Designing a minibinder for aspartate kinase

The target is aspartate kinase from a candidate division Zixibacteria bacterium, possibly a single domain of it.

Target sequence: MADITLTKNVKVAEVVVHQVPDQPGIAAEIFGQLGQRGFNVELVISSPGVGKHANISFAVKIDELDDVLKVLEELKPDINFEKVSYRENIGLLTLSWHMLSSQPGSAGRIFGTLSKKGINIQSISTSLSSITVVVRVDQIDEAEACLKEEFGI

Starting binder: NDDEEYNGEVTIVLEYPKLVSKEEAIERLKFEFLGDEKFKKENPGLAKVLEKDLKIIEKSEEIKVGKFAITKLEINGKDKTIVRLQLKYKN

Computed backbone of the complex, before any changes:
Amino acid sequence: MADITLTKNVKVAEVVVHQVPDQPGIAAEIFGQLGQRGFNVELVISSPGVGKHANISFAVKIDELDDVLKVLEELKPDINFEKVSYRENIGLLTLSWHMLSSQPGSAGRIFGTLSKKGINIQSISTSLSSITVVVRVDQIDEAEACLKEEFGI
Amino acid sequence: NDDEEYNGEVTIVLEYPKLVSKEEAIERLKFEFLGDEKFKKENPGLAKVLEKDLKIIEKSEEIKVGKFAITKLEINGKDKTIVRLQLKYKN
């Protein structure tokens, strides 16, 4: 029954592209160019920027970070985003289960469990079969243990 | 309470592979985030706000509720629906 898996990835960096024009197709162009170069990005999050702009966050392999940053700088004149920032002190925990979307409150349950232990959660991103949590790398082993206990893994 | 400092910030992102109504997106947010009875019991004010004050959240800068401050709720999409709920919180 329980094909629940929890995976941990500490070899990632978060990249934020700041103040991307909020126009149809701009995000697709960014990720299309990265994909053409063979970079895989994860956890794409768009958040509101100032005015008609957005901030786009995603995770990349840490050993590809410098190359990704170079591609983004090459795109800057064409896309007119403000700047790129990054963080290397994060990790990802992904809970995967094919029944996940039918379970009430999985995201809140994860948030509550981790926050009670004083673990800072930077984001929770859900899909139909997985939830990915972004936490600081110095707390990820504790977070992993907490989630394993909470979900009986 | 309102005088305590927030020490965390989280973005909850829900993604659906098709367009759904705003009302349906909100019901999914409640299901995914507040559907756990223990979590809901521990955070009753948050449930009330998400249930009743959504238009206020969309237009307001910040709504303080218990140990949370809701700073953003955005529902958009073109070929799919993405819900973003941004919270400040204290542990």
């Amino acid at each position: 029954m329980a094909d629940i898996t929890l995976t941990k990835n500490v070899k990632v960096a978060e990249v934020v592209v700041h103040q991307v024009p909020d126009q149809p197709g701009i995000a697709a162009e960014i990720f299309g160019q990265l994909g053409q170069r063979g970079f895989n990005v994860e956890l794409v999050i768009s958040s509101p920027g100032v005015g008609k702009h957005a901030n786009i966050s995603f995770a990349v392999k840490i050993d590809e970070l410098d190359d990704v940053l170079k591609v983004l700088e090459e795109l800057k004149p064409d896309i007119n985003f403000e700047k790129v920032s990054y963080r290397e002190n994060i990790g990802l925990l992904t809970l995967s289960w094919h029944m996940l979307s039918s379970q009430p409150g999985s995201a809140g349950r994860i948030f509550g469990t981790l926050s009670k232990k004083g673990i800072n959660i930077q984001s929770i991103s859900t899909s139909l079969s997985s939830i990915t949590v972004v936490v600081r790398v110095d707390q990820i082993d504790e977070a992993e243990a907490c989630l394993k206990e909470e979900f009986g893994i | 309470n309102d005088d305590e400092e927030y020490n965390g910030e989280v973005t909850i992102v829900l993604e659906y592979p098709k367009l759904v109504s705003k009302e349906e997106a909100i019901e999914r947010l409640k299901f995914e985030f507040l559907g756990d009875e223990k979590f809901k019991k521990e955070n009753p004010g948050l449930a009330k706000v998400l249930e009743k004050d959504l238009k206020i959240i969309e237009k307001s800068e910040e709504i303080k509720v218990g140990k949370f401050a809701i700073t953003k709720l955005e529902i958009n999409g073109k070929d799919k629906t993405i819900v973003r709920l941004q919270l400040k919180y204290k542990n």

All structures and binding effects here, however plausible, are computed rather than measured.

1. The binder's Val10 rests against target Phe111, Ile121 and Ser123, Phe39 against Gly108, Phe111 and Gly112, and Phe68 against Phe111. Is predicted binding better or worse with Val10→Tyr, Phe39→Leu and Phe68→Pro? Worse, so the starting binder remains the working design. The binder shifts, Tyr10 loses Ser123, Leu39 reaches only Gly108, and Pro68 makes no lasting contact. Removing aromatic rings from around Phe111 may be the cost, though no single mutation can be blamed.

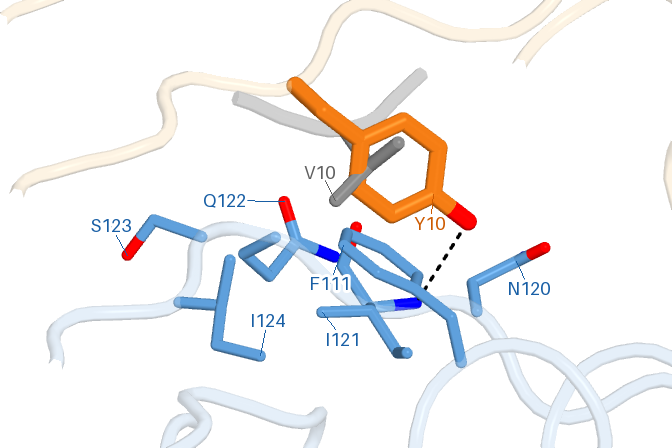
Val10→Tyr near target Phe111, Ile121 and Ser123, with the old side chain gray, the new one orange and the target blue. Throughout, dashed lines are the polar contacts of just the one model drawn; the text goes by what most predictions agree on, which may be fewer bonds.

2. The binder's Phe33, in its first helix, lies against target Ala107, Gly108 and Phe111, a patch it shares with Phe39. Do Phe33→Gly and Phe39→Asn weaken the modelled interaction? Yes, greatly, and no reliable complex emerges. Together they probably strip too much nonpolar surface from the patch, and glycine may also loosen the helix.

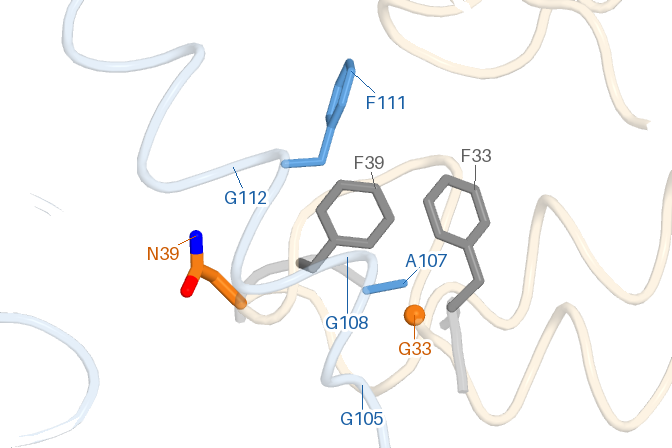
Phe33→Gly and Phe39→Asn with target Ala107, Gly108, Phe111 and Gly112.

3. Val10 sits on the binder's first strand beside target Phe111 and Ile121, while Glu42 forms a salt bridge with target Lys116. Is the variant with Val10→Thr and Glu42→Asn a predicted improvement? No, it is a step backward. Thr10 hydrogen-bonds to the Ile121 backbone but gives up valine's nonpolar contacts, and Asn42 touches Lys116 without pairing charges. Either loss could contribute.

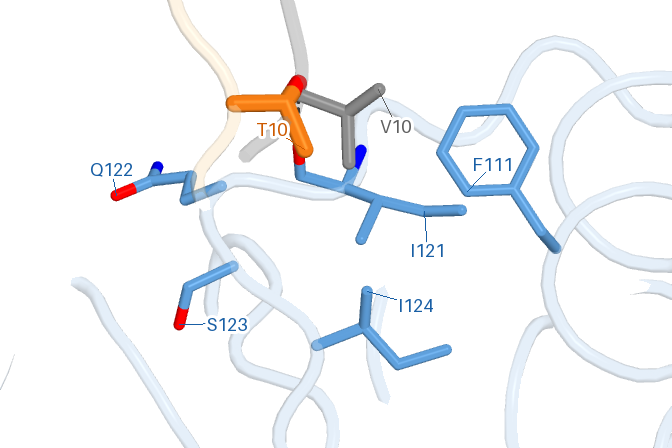
Val10→Thr with target Phe111 and Ile121 through Ile124.

4. The binder's Phe31 covers target Ser102, Gln103 and Pro104, Phe33 meets Ala107, Gly108 and Phe111, and Asp36 touches Gly105 and Arg109. Is computed binding better or worse with Phe31→Trp, Phe33→Tyr and Asp36→Arg? Far worse, with no trustworthy placement of the binder. All three side chains grow, which may crowd the target helix, and Arg36 would bring positive charge near Arg109.

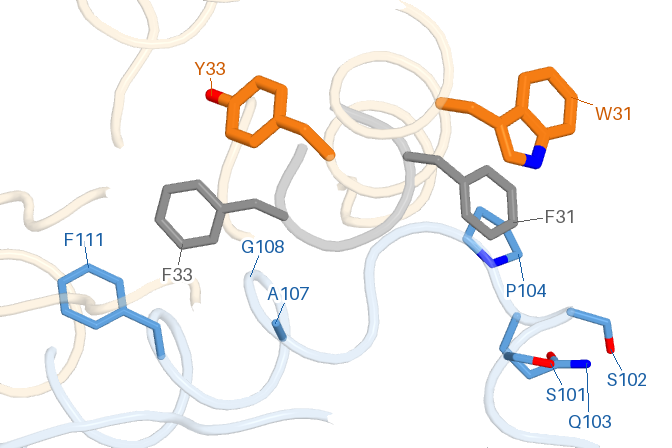
Phe31→Trp and Phe33→Tyr, laid onto the earlier pose, with target Ser102 through Pro104, Ala107 and Phe111.

5. Asp36 lies in a binder loop against target Gly105 and Arg109. Does Asp36→Ser weaken the predicted interaction? No, it tightens, and this becomes the working design. Ser36 keeps both neighbors, adds Gly108 and hydrogen-bonds to the Arg109 backbone. Glycines leave a helix's backbone exposed, so a small hydroxyl side chain can probably settle closer than a carboxylate.

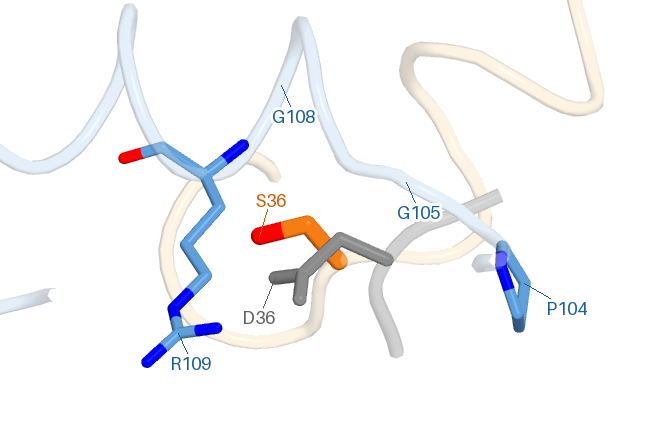
Asp36→Ser with target Gly105, Gly108 and Arg109.

6. Glu51, in the binder's third helix, has no lasting contact with the target. Is Glu51→Lys expected to improve on the working design? No, it is a large step backward. Lys51 also stays clear of the target, while elsewhere the binder's Arg28 loses target Ser101, Phe33 loses Ile124, and other contacts form. The charge reversal may act indirectly, but the contacts do not explain so large a drop.

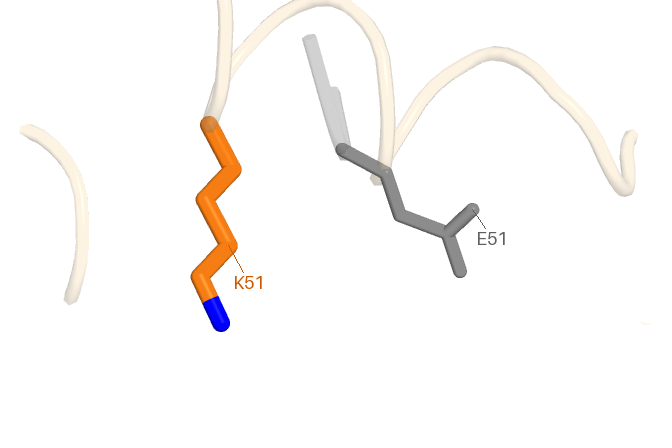
Glu51→Lys, with the old binder laid onto the new pose and no target residue close enough to draw.

7. The binder's Phe33 now touches target Ala107, Gly108, Phe111 and Ile124. Is predicted binding better or worse with Phe33→His? Far worse, and the binder's position becomes uncertain. Histidine's smaller, more polar ring may fill this nonpolar site less well, at least with the rest of the binder as it stands.

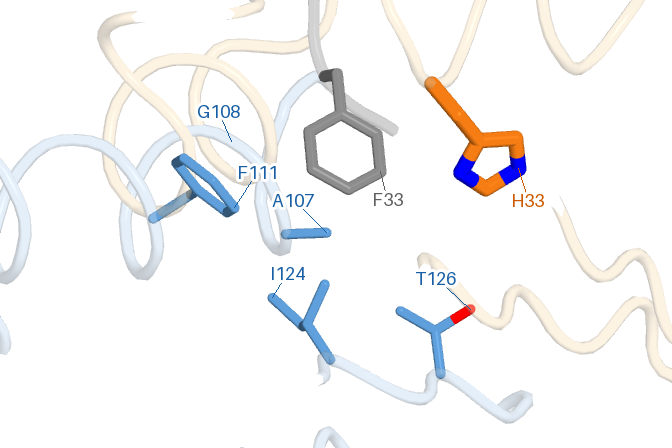
Phe33→His, laid onto the earlier pose, with target Ala107, Gly108, Phe111 and Ile124.

8. Gly8, on the binder's first strand, makes no regular target contact, and Phe33 occupies the site just described. Do Gly8→Asn and Phe33→His together weaken the modelled interaction? No, it is essentially unaffected, and the working design stays. His33 touches only Ala107 and Gly108, while the binder's Val13 and Glu32 gain hydrogen bonds to target Thr126. Asn8 remains off the interface, so why it offsets the histidine is unclear.

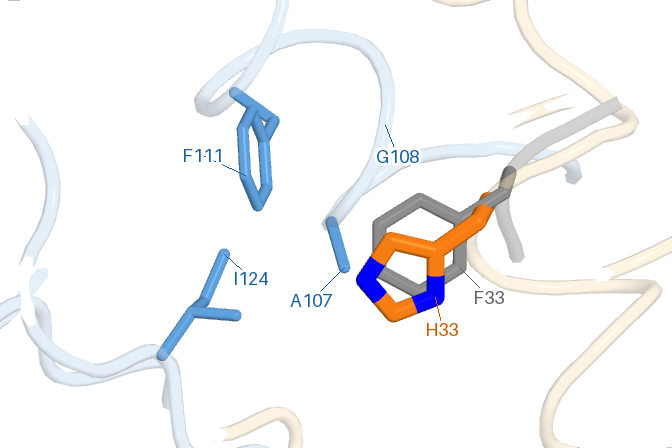
Phe33→His with target Ala107, Gly108, Phe111 and Ile124.

9. The binder's Phe33 and Leu46 both contact target Phe111, whereas Leu73, on the second strand, has no steady partner. Is the variant with Phe33→His, Leu46→Ala and Leu73→Glu a predicted improvement? No, it falls far behind and yields no dependable complex. Two side chains around Phe111 shrink at once, but Phe33→His alone already does comparable harm, so little can be said of the other mutations.

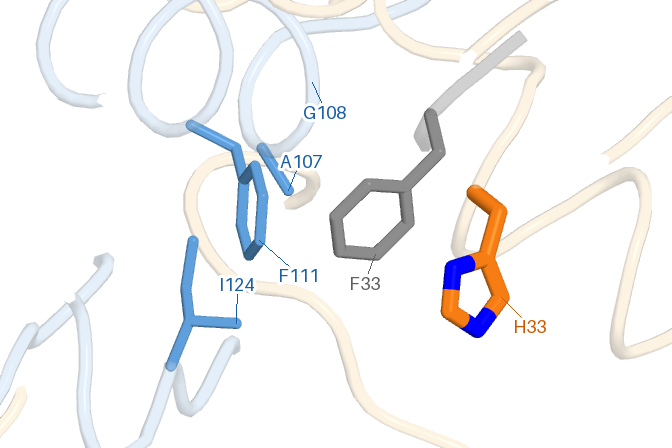
Phe33→His, laid onto the earlier pose, beside target Ala107, Phe111 and Ile124.

10. The backbone of the binder's Glu32 hydrogen-bonds to target Ser106, Ala107 and Gly108. Phe33 sits against Ala107, Gly108, Phe111 and Ile124, and Asn43 touches Phe111 and hydrogen-bonds to Ser115. Is computed binding better or worse with Glu32→Leu, Phe33→His and Asn43→Ser? Better, and all three carry forward. Leu32 keeps the backbone bonds and leans on target Thr126, His33 retains all but Gly108, and Ser43 keeps the Ser115 bond. Leucine may supply nonpolar contact that makes histidine acceptable, though its effect cannot be separated from that of Ser43.

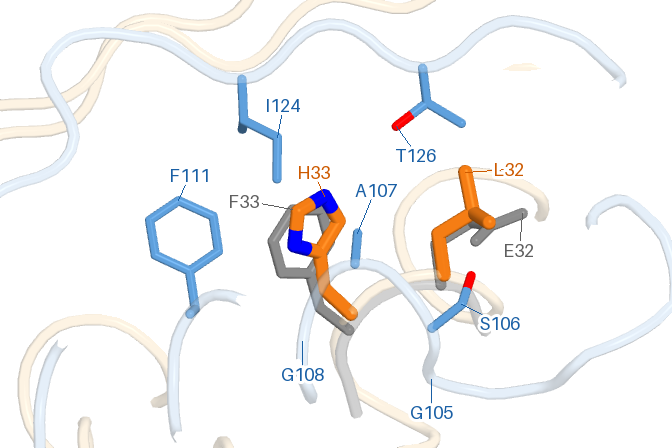
Glu32→Leu and Phe33→His with target Ser106 through Gly108, Phe111, Ile124 and Thr126.

11. Leu46, in the binder's third helix, rests on target Phe111. Does Leu46→Ala weaken the predicted interaction? Yes, severely, leaving no credible bound arrangement. In this setting, leucine's bulk may help cover Phe111 or support the binder's own fold.

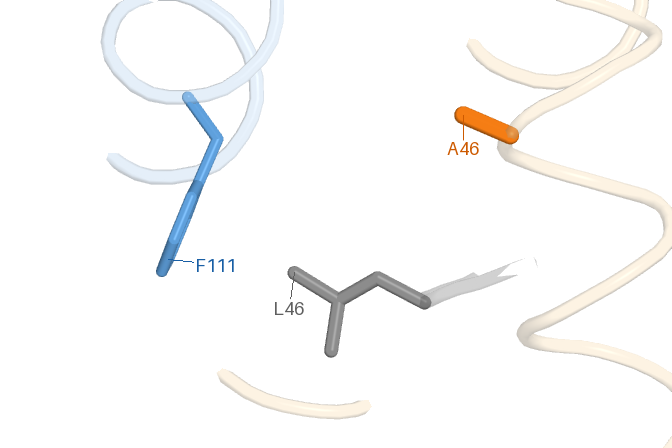
Leu46→Ala, laid onto the earlier pose, with target Phe111.

12. The binder's Val13 pairs its backbone with target Ile124 and Thr126 and touches Ile45 and Ser125, while Leu32 also meets Thr126. Is the variant with Val13→Asn and Leu32→His expected to be an improvement? No, it is a large step backward, and the docking is unresolved. Asparagine suits a strand less well than valine, and both mutations put polar groups where nonpolar ones sat, so either may be responsible.

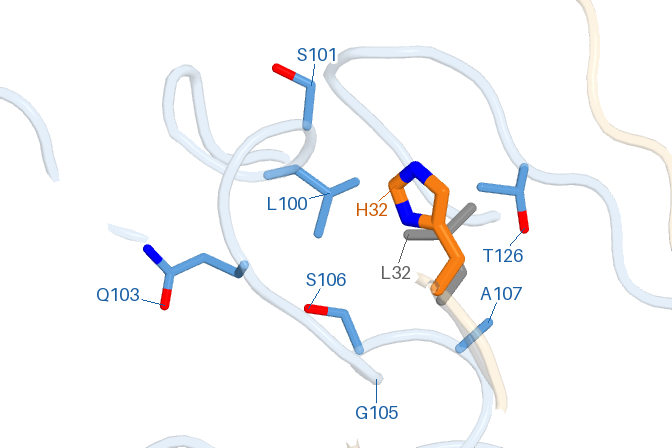
Leu32→His with target Ser101, Gly105 through Ala107 and Thr126.

13. The binder's Leu46 contacts target Phe111, and Leu73 only grazes target Ala27, Val44 and Ser46. Is predicted binding better or worse with Leu46→Ala and Leu73→Glu? Better, and both join the working design. Ala46 still reaches Phe111, Glu73 hydrogen-bonds to the backbone of target Ala28, and the binder's Ile75 and Asn76 gain target Val41 and Asn40, respectively. Since Leu46→Ala alone does badly, Glu73 makes the difference, perhaps by anchoring the second strand. The same pair fares poorly in variant 9, which lacks Leu32 and Ser43, so context matters.

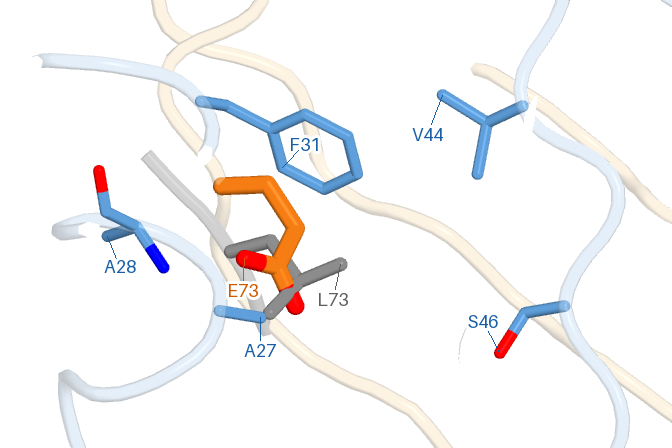
Leu73→Glu with target Ala27, Ala28, Phe31, Val44 and Ser46.

14. The binder's Ser36 nestles against target Gly105 and Gly108 and hydrogen-bonds to the Arg109 backbone. Does Ser36→Tyr weaken the modelled interaction? Yes, greatly, and no convincing complex forms. Tyrosine keeps a hydroxyl but carries it on a large ring that probably cannot fit so near the helix.

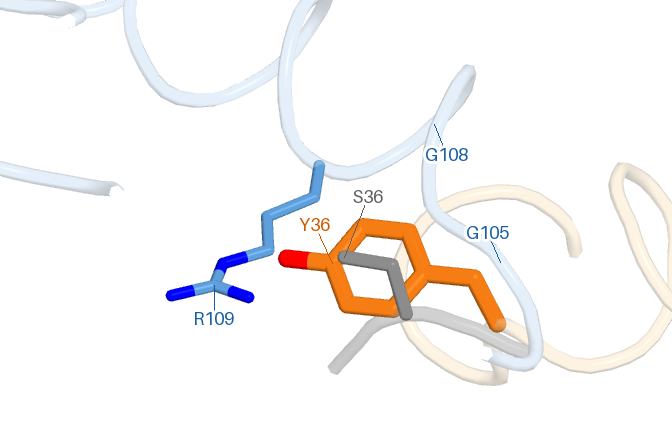
Ser36→Tyr with target Gly105, Gly108 and Arg109.

15. The binder's Val10 touches target Phe111, Ile121 and Ser123, Phe31 covers Ser102 through Pro104, and His33 meets Ala107 and Ile124. Is the variant with Val10→Ile, Phe31→Ile and His33→Ser a predicted improvement? No, it is a large step backward. Ile10 adds Ile124, but Ile31 loses Ser102 and Gln103, and Ser33 merely brushes Gly105 and Gly108. Losing both rings likely outweighs any gain at position 10.

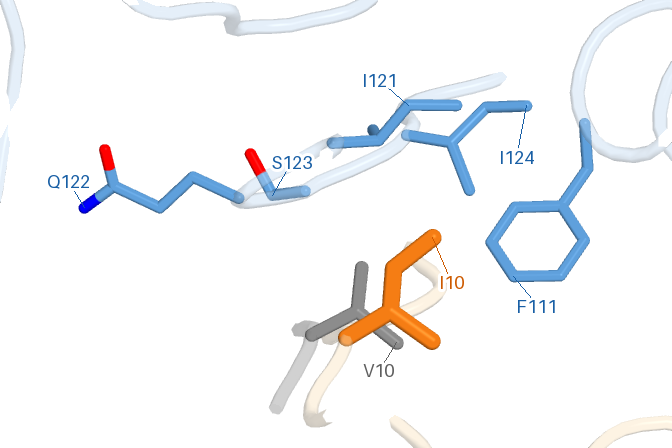
Val10→Ile with target Phe111 and Ile121 through Ile124.

The best design is variant 13, which carries Glu32→Leu, Phe33→His, Asp36→Ser, Asn43→Ser, Leu46→Ala and Leu73→Glu. It is confidently modelled and predicted to bind far better than the starting binder.

Final binder: NDDEEYNGEVTIVLEYPKLVSKEEAIERLKFLHLGSEKFKKESPGAAKVLEKDLKIIEKSEEIKVGKFAITKEEINGKDKTIVRLQLKYKN

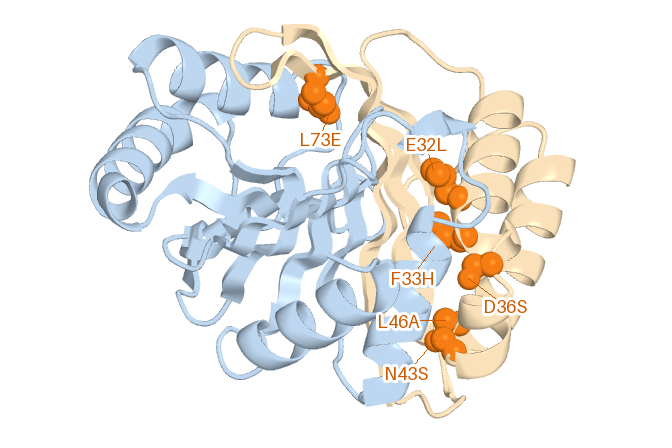
The final complex, with the target pale blue, the binder pale orange and the side chains that differ from the start as orange spheres.

The predictions favor a binder whose first strand pairs with target Gln122 through Thr126, with valine at binder positions 10 and 13, and whose Phe39 and neighbors enclose target Phe111. Around the start of the target helix, they favor Phe31 over Pro104, Leu32 against Thr126, a ring at 33 and a small hydrogen-bonding serine at 36. Glu73, bonded to the backbone of target Ala28, appears to add another anchor. Several of these preferences rest on combined mutations.

They disfavor bulk at binder position 36, lysine at 51, and combinations that make the first strand more polar or remove the rings at 31, 33 or 39. His33 and Ala46 each do badly when introduced alone and are favored only with suitable accompanying mutations.